# Mutating a nanobody against a bacterial ribosome-associated protein

The target, a bacterial ribosome-associated protein: MDDVPIRDESIRLGQFLKLANLIDSGADAKGVIADGRVLVNGEVETRRGRQLRGGDVVAFDGRSARVAQSR

The starting nanobody, numbered sequentially along its chain: QVQLVESGGGLVQAGGSLRLSCAASGRTSDILRIGWFRQAPGKERESVAAIISKSGRLHYADSVKGRFTISRDNSKNTVYLQMNSLKPEDTAVYYCAALVWLSRYTYLTEMYWGQGTQVTVSS

The two are predicted to dock like this:
């Protein structure tokens, strides 16, 4: 599991999935999230606007990434 | 290791109703999400409805909202899809599918699929 740094204090789940390469950049993150296939901190998250902060873990399709804050 | 068996498909006239059943067995306590996908000839498989196991939250595709209802009977480990006001475009093979934990420590999950049940809606 890789630590993926973000520039701001938080990031939306849909943006993080793309940033961390958990989905392809052209893929429909909205549909995948709403359909209940993405986990945040071990629980299914259905809102693509879920705000993530340093320490949060996102999992999808057998892969995962942890949000890391710069600094 | 989850097994899913669908039933209840068939031929029905437009405007009619069908109820699909999906019996789950095996390590059902590891199911994170269970629901229904469908695939029409020449089209990609699409999600129809799902239940998030822990919260009980429901999700529906826009094309079926207000017409289809997903429900669960925990005592029988069975998920139902009540399909009302059926249209010819609902014709598809319907698959029960469950997202299951394989390893909580590595966040490893897998989707398990039933064999599918045909739903045909005639005009």
């Amino acid at each position: 599991m890789d630590d993926v740094p973000i520039r701001d204090e938080s990031i939306r789940l849909g943006q993080f999935l793309k940033l961390a390469n958990l989905i392809d950049s052209g893929a429909d993150a909205k549909g995948v999230i709403a359909d209940g296939r993405v986990l945040v901190n071990g629980e299914v998250e259905t809102r693509r606007g879920r705000q993530l902060r340093g320490g949060d873990v996102v999992a999808f399709d057998g892969r995962s990434a942890r949000v890391a804050q710069s600094r | 290791q989850v097994q899913l068996v669908e039933s209840g498909g068939g031929l029905v006239q437009a405007g009619g109703s069908l109820r699909l059943s999906c019996a789950a067995s095996g390590r059902t306590s590891d199911i994170l999400r269970i629901g229904w996908f469908r695939q029409a000839p020449g089209k990609e498989r699409e999600s129809v409805a799902a239940i998030i196991s822990k919260s009980g939250r429901l999700h529906y595709a826009d094309s079926v909202k207000g017409r289809f209802t997903i429900s669960r009977d925990n005592s029988k480990n069975t998920v139902y899809l009540q399909m009302n006001s059926l249209k010819p475009e609902d014709t598809a093979v319907y698959y029960c599918a469950a997202l299951v934990w394989l390893s909580r420590y590595t966040y490893l999950t897998e989707m398990y699929w039933g064999q599918g049940t045909q739903v045909t809606v005639s005009s």

All structures and binding effects described here were predicted by computation, not measured in a laboratory.

## R57Q

The first candidate placed glutamine at binder position 57 in CDR2, where arginine had rested against target Thr46. Predicted binding under R57Q was improved. Gln57 kept that contact and added a hydrogen bond to Thr46, suggesting that a neutral amide suited this small polar partner. The mutation was carried forward.

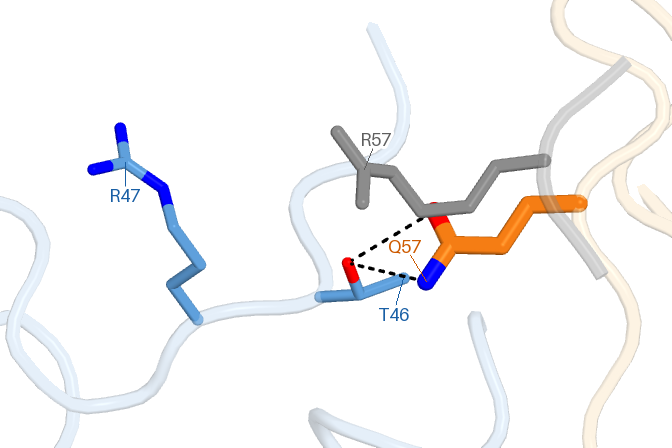
R57Q near target Thr46 and Arg47, with the old side chain gray, the new one orange and target residues blue. Throughout, dashed lines are the polar contacts of just the one model drawn; the text follows the consensus of the predictions, so the two can differ.

## R33W

Tryptophan replaced binder Arg33 in CDR1. The arginine had formed a salt bridge with target Asp35, hydrogen-bonded to its backbone and lain against Asp35, Gly36 and the similarly charged Arg37. As modeled, R33W appeared to impair binding severely. No reliable binding arrangement emerged, probably because an uncharged indole could not reproduce the hold on Asp35.

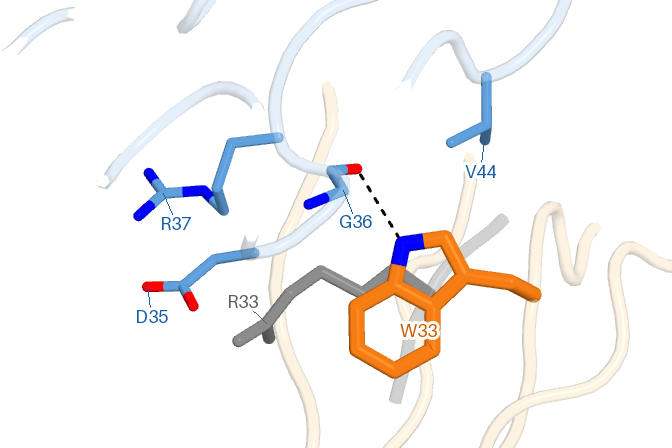
R33W near target Asp35, Gly36, Arg37 and Val44.

## R33P

Binder Arg33, the partner of target Asp35, was next changed to proline. The change seemed to hurt predicted binding badly, leaving the nanobody's placement uncertain. Proline offered neither a charge nor a hydrogen-bond donor, and may also have distorted the loop.

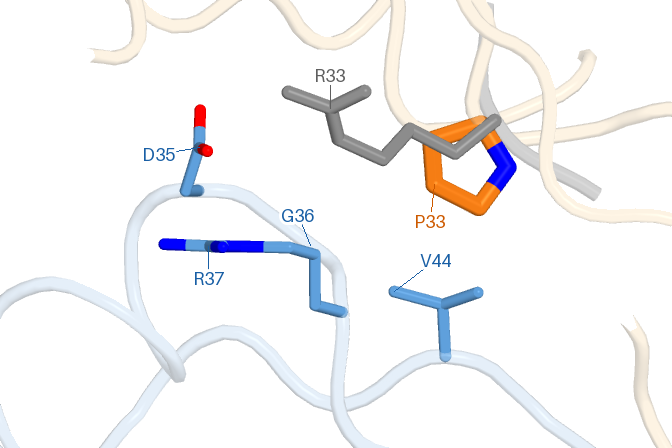
R33P laid onto the earlier design's pose, with target Asp35, Gly36, Arg37 and Val44.

## R33F and Q57R

This candidate put phenylalanine in place of binder Arg33, paired with target Asp35, and arginine in place of binder Gln57, bonded to target Thr46. Predicted affinity after the two mutations was reduced.

Phe33 touched target Asp35, Gly36 and Val44 without polar bonds. Arg57 formed salt bridges with target Glu43 and Glu45 and bonded to the Val44 backbone, but approached the target's positive Arg47. Binder Ser47 also moved its hydrogen bond from target Asp35 to the Ala34 backbone. The new bonds apparently did not repay the losses, although neither mutation could be blamed alone.

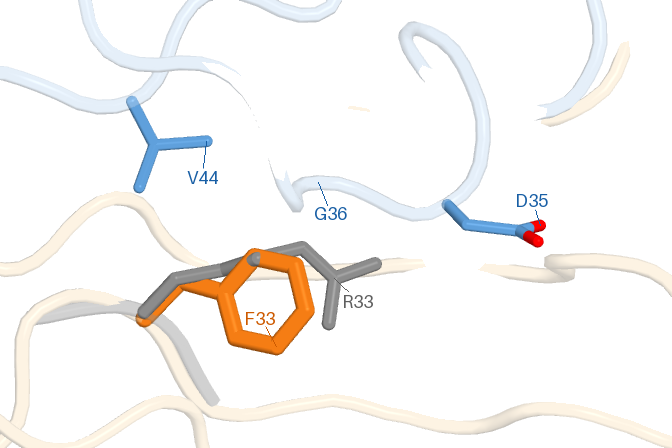
R33F with the old binder laid onto the new pose, beside target Asp35, Gly36 and Val44.

## R33H

Histidine was substituted for binder Arg33, which had contacted target Asp35, Gly36 and Arg37. Following R33H, the complex was predicted to be far less stable, and its geometry was unresolved. Shorter and mostly neutral, histidine presumably lacked the reach and charge to engage Asp35.

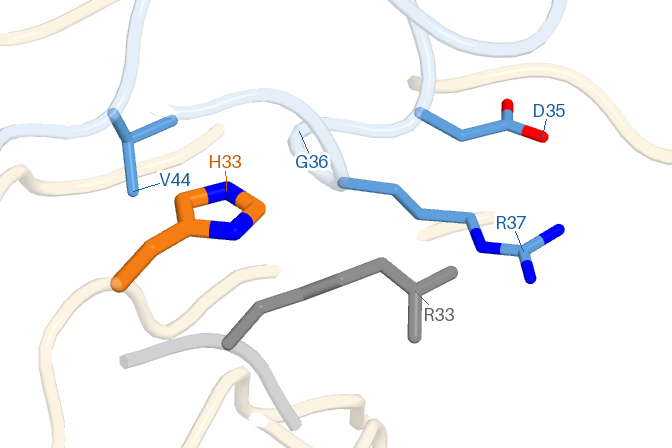
R33H beside target Asp35, Gly36, Arg37 and Val44.

## Y107K

Binder Tyr107 in CDR3, which lay against target Asn41, Gly42 and Val57, became lysine. Computed binding under Y107K was impaired. Lys107 found no lasting contact, and binder Leu99 lost touch with target Arg37. A flexible, charged chain was probably a poor substitute for a flat ring on this uncharged patch.

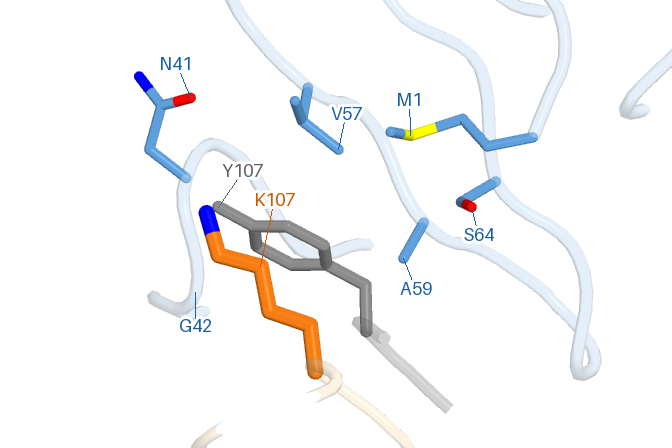
Y107K among target residues including Asn41, Gly42 and Val57.

## L99E

Glutamate replaced binder Leu99, a CDR3 residue resting on target Arg37. In the model, L99E appeared to weaken binding greatly, and no dependable complex was found. Although glutamate could in principle pair with arginine, the site may have needed nonpolar contact, and burying a carboxylate would have been costly.

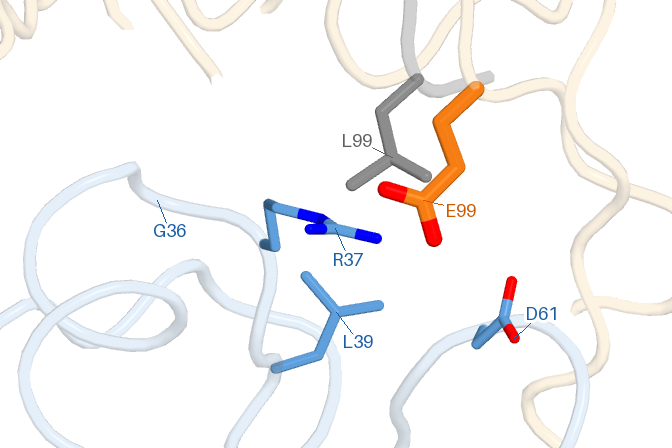
L99E near target Gly36, Arg37, Leu39 and Asp61.

## S53V

Binder Ser53 in CDR2, which had no persistent contact with the target, became valine. The change seemed to help predicted binding. Val53 made no regular contact either, and binder Arg33 lost its packing against target Asp35 while keeping its polar bonds. The contacts did not explain the gain, though the branched valine may have steadied the loop. S53V joined R57Q in the best design so far.

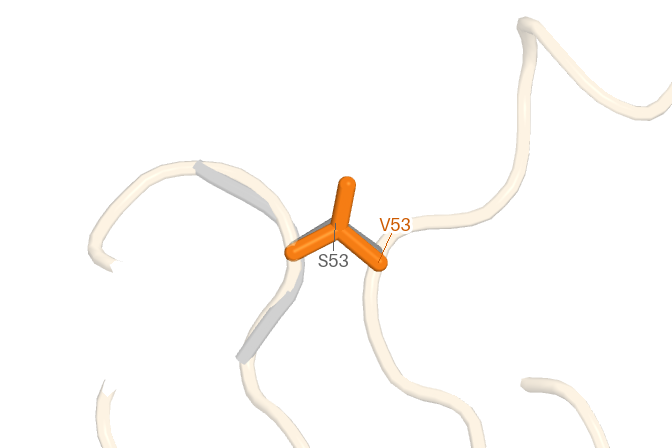
S53V, with no target residue close enough to be drawn.

## Q57R

Binder Gln57, which both touched and hydrogen-bonded to target Thr46, was returned to arginine. Expected affinity after Q57R was reduced. Arg57 bonded to Thr46 but no longer packed against it, and binder Phe37 lost contact with target Arg37. The shorter glutamine perhaps combined bonding and close fit more easily, and it was retained.

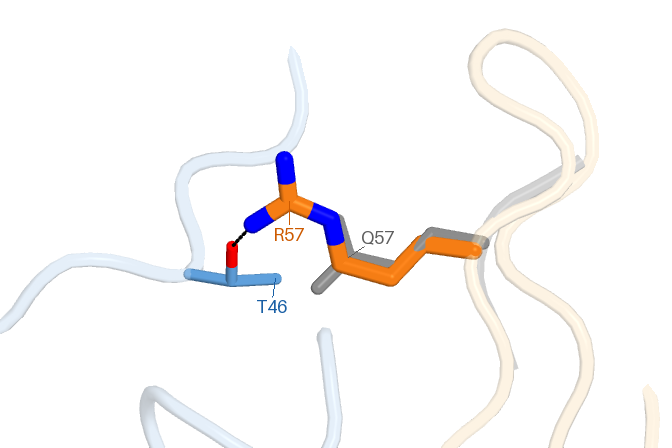
Q57R beside target Thr46.

## Y107F

This mutation removed the hydroxyl from binder Tyr107, which covered target Asn41, Gly42 and Val57. Following Y107F, the modeled complex was about equally stable. Phe107 kept the same partners. Together with the lysine result, this suggested that the ring mattered more than the hydroxyl. Tyrosine stayed in the design.

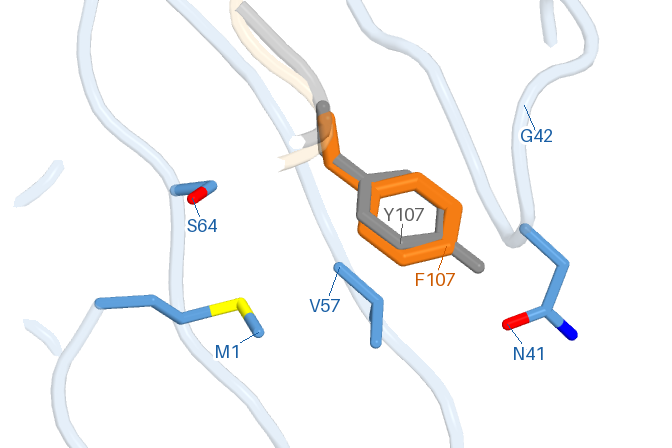
Y107F near target Met1, Asn41, Gly42, Val57 and Ser64.

## K54T and L99F

Binder Lys54, salt-bridged to target Glu43, became threonine, while binder Leu99, next to target Arg37, became phenylalanine. Predicted binding under this pair was severely impaired, and the nanobody could not be placed reliably. The lost charge pair, crowding by the larger ring, or both could have been responsible.

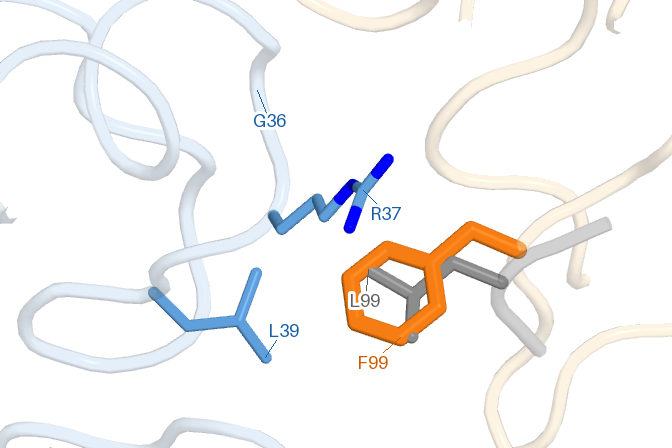
L99F beside target Gly36, Arg37 and Leu39.

## R33P with Val53 present

Proline again replaced binder Arg33, still bonded to target Asp35, this time in the design carrying S53V. As modeled, the mutation appeared to damage binding greatly. No trustworthy arrangement resulted, implying that Val53 had not relieved the dependence on this arginine.

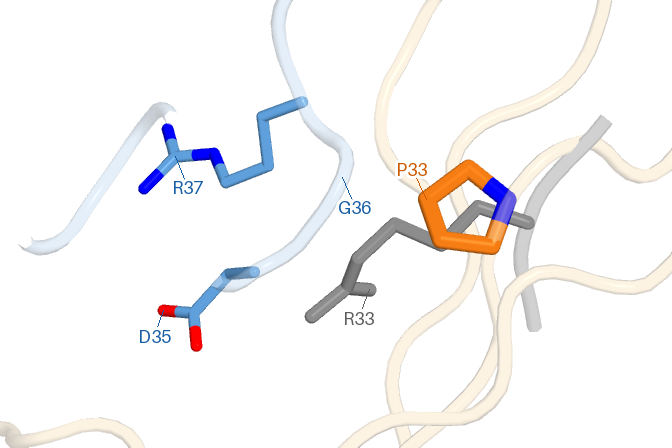
R33P near target Asp35, Gly36 and Arg37.

## H59R

Arginine replaced binder His59 in CDR2, which had touched target Ala34 and Asp35 and hydrogen-bonded to the latter. The change seemed to help in the prediction. Arg59 kept only the packing against Asp35, so direct contacts did not account for the gain. Added positive charge near that acidic residue was one possible cause. H59R was carried forward.

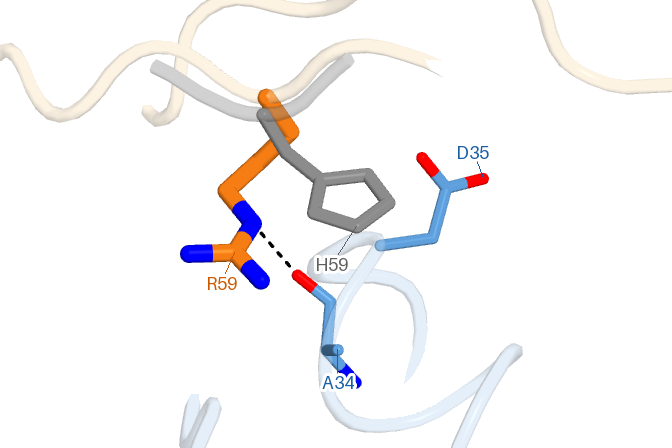
H59R beside target Ala34 and Asp35.

## A50D

Binder Ala50 in CDR2, which only grazed target Asp35, became aspartate. Computed affinity after A50D was sharply reduced, with no well-defined complex. The mutation probably forced a larger, negative side chain against a target residue of the same charge.

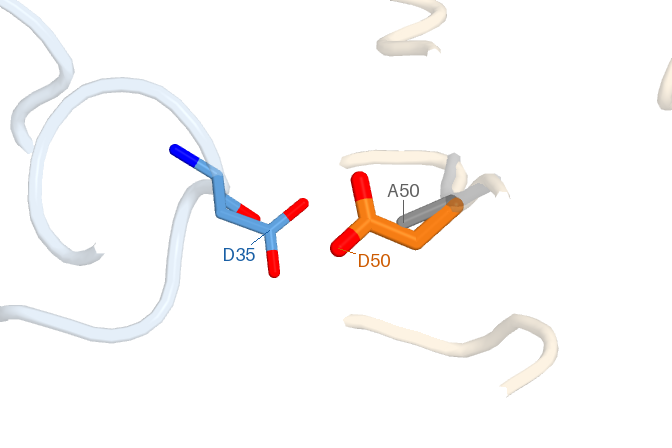
A50D laid onto the earlier design's pose, with target Asp35.

## L32R and W101L

Binder Leu32 in CDR1, which touched target Leu39, became arginine. Binder Trp101 in CDR3, which touched target Leu39 and Gly42, became leucine. Following both mutations, the complex was predicted to be far more stable.

Arg32 lay against target Leu39 and Glu43, hydrogen-bonded to the Gly42 backbone and formed a salt bridge with Glu43, which lost its bridge to binder Lys54. Leu101 kept only the Gly42 contact. Elsewhere, binder Leu99 reached target Leu39, binder Gln57 regained a hydrogen bond to target Thr46, and the backbone of binder Thr106 bonded to target Ser64. Binder Phe37 and Met111 parted from target Arg37.

Arginine plausibly served both nonpolar and acidic partners through its long stem and charged tip, while the smaller Leu101 may have made room. Their contributions were not separated, and both entered the best design so far.

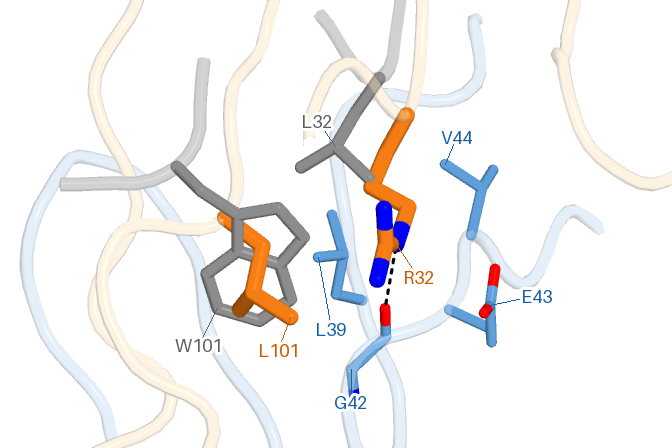
L32R and W101L near target Leu39, Gly42, Glu43 and Val44.

## R32Y

Tyrosine replaced binder Arg32, which had engaged target Leu39, Gly42 and Glu43. Predicted binding under R32Y was greatly impaired. Tyr32 touched target Leu39 and Val44 but made neither of arginine's polar bonds. Binder Leu99 and Leu101 lost target Leu39 and Gly42, respectively, while the earlier contacts of binder Phe37, Lys54 and Met111 returned. Arginine's bonds therefore seemed important, at least with Leu101 present.

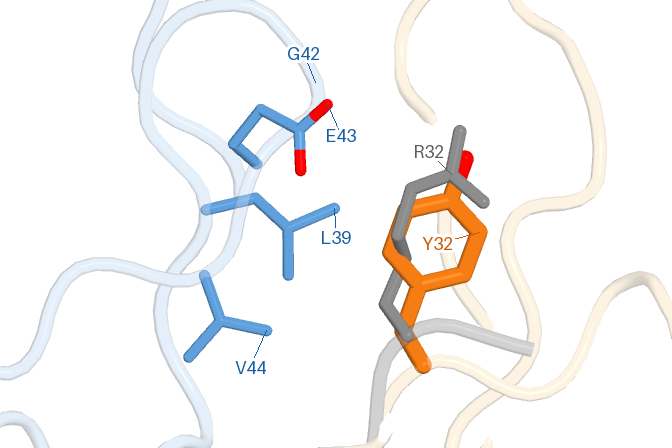
R32Y beside target Leu39, Gly42, Glu43 and Val44.

## L108R

Binder Leu108 in CDR3, which leaned on target Arg63, became arginine. In the model, L108R appeared to leave binding essentially unaffected. Arg108 had no consistent partner, suggesting that the leucine contact had contributed little. The mutation was not kept.

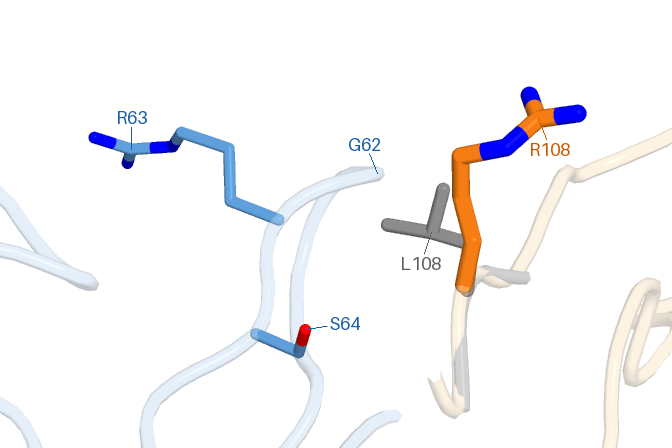
L108R near target Gly62, Arg63 and Ser64.

## The design with L32R, S53V, R57Q, H59R and W101L

The best design overall carried these five mutations and was predicted to bind far better than the starting nanobody.

Its sequence: QVQLVESGGGLVQAGGSLRLSCAASGRTSDIRRIGWFRQAPGKERESVAAIIVKSGQLRYADSVKGRFTISRDNSKNTVYLQMNSLKPEDTAVYYCAALVLLSRYTYLTEMYWGQGTQVTVSS

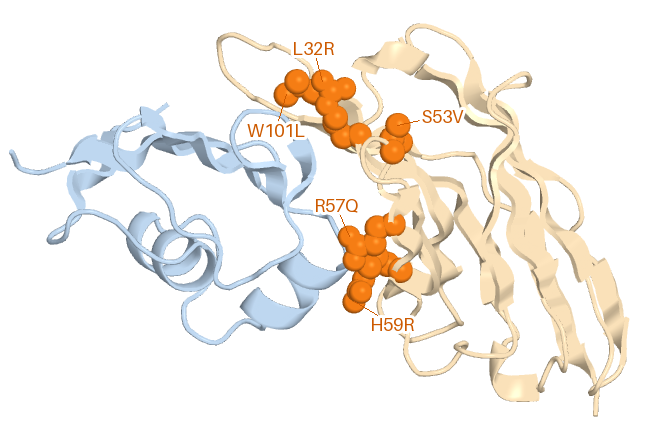
The whole final complex, with the target pale blue, the binder pale orange and side chains that differ from the start as orange spheres.

The predictions favored a binder that met the target's Asp35 and Glu43 with arginines, at positions 33 and 32 respectively, each forming a salt bridge and a hydrogen bond to the target backbone. Arg32 was favored in the company of Leu101. Supporting preferences were arginine at binder position 59 near target Asp35, glutamine at 57 beside target Thr46, leucine at 99 against target Arg37 and Leu39, and an aromatic ring at 107 over target Asn41, Gly42 and Val57. Valine was preferred at binder position 53 without touching the target, while position 108 accepted either leucine or arginine.

The predictions disfavored trading either anchoring arginine for a ring-bearing residue, putting an acidic side chain at binder position 50 or 99, placing lysine at 107, and combining K54T with L99F.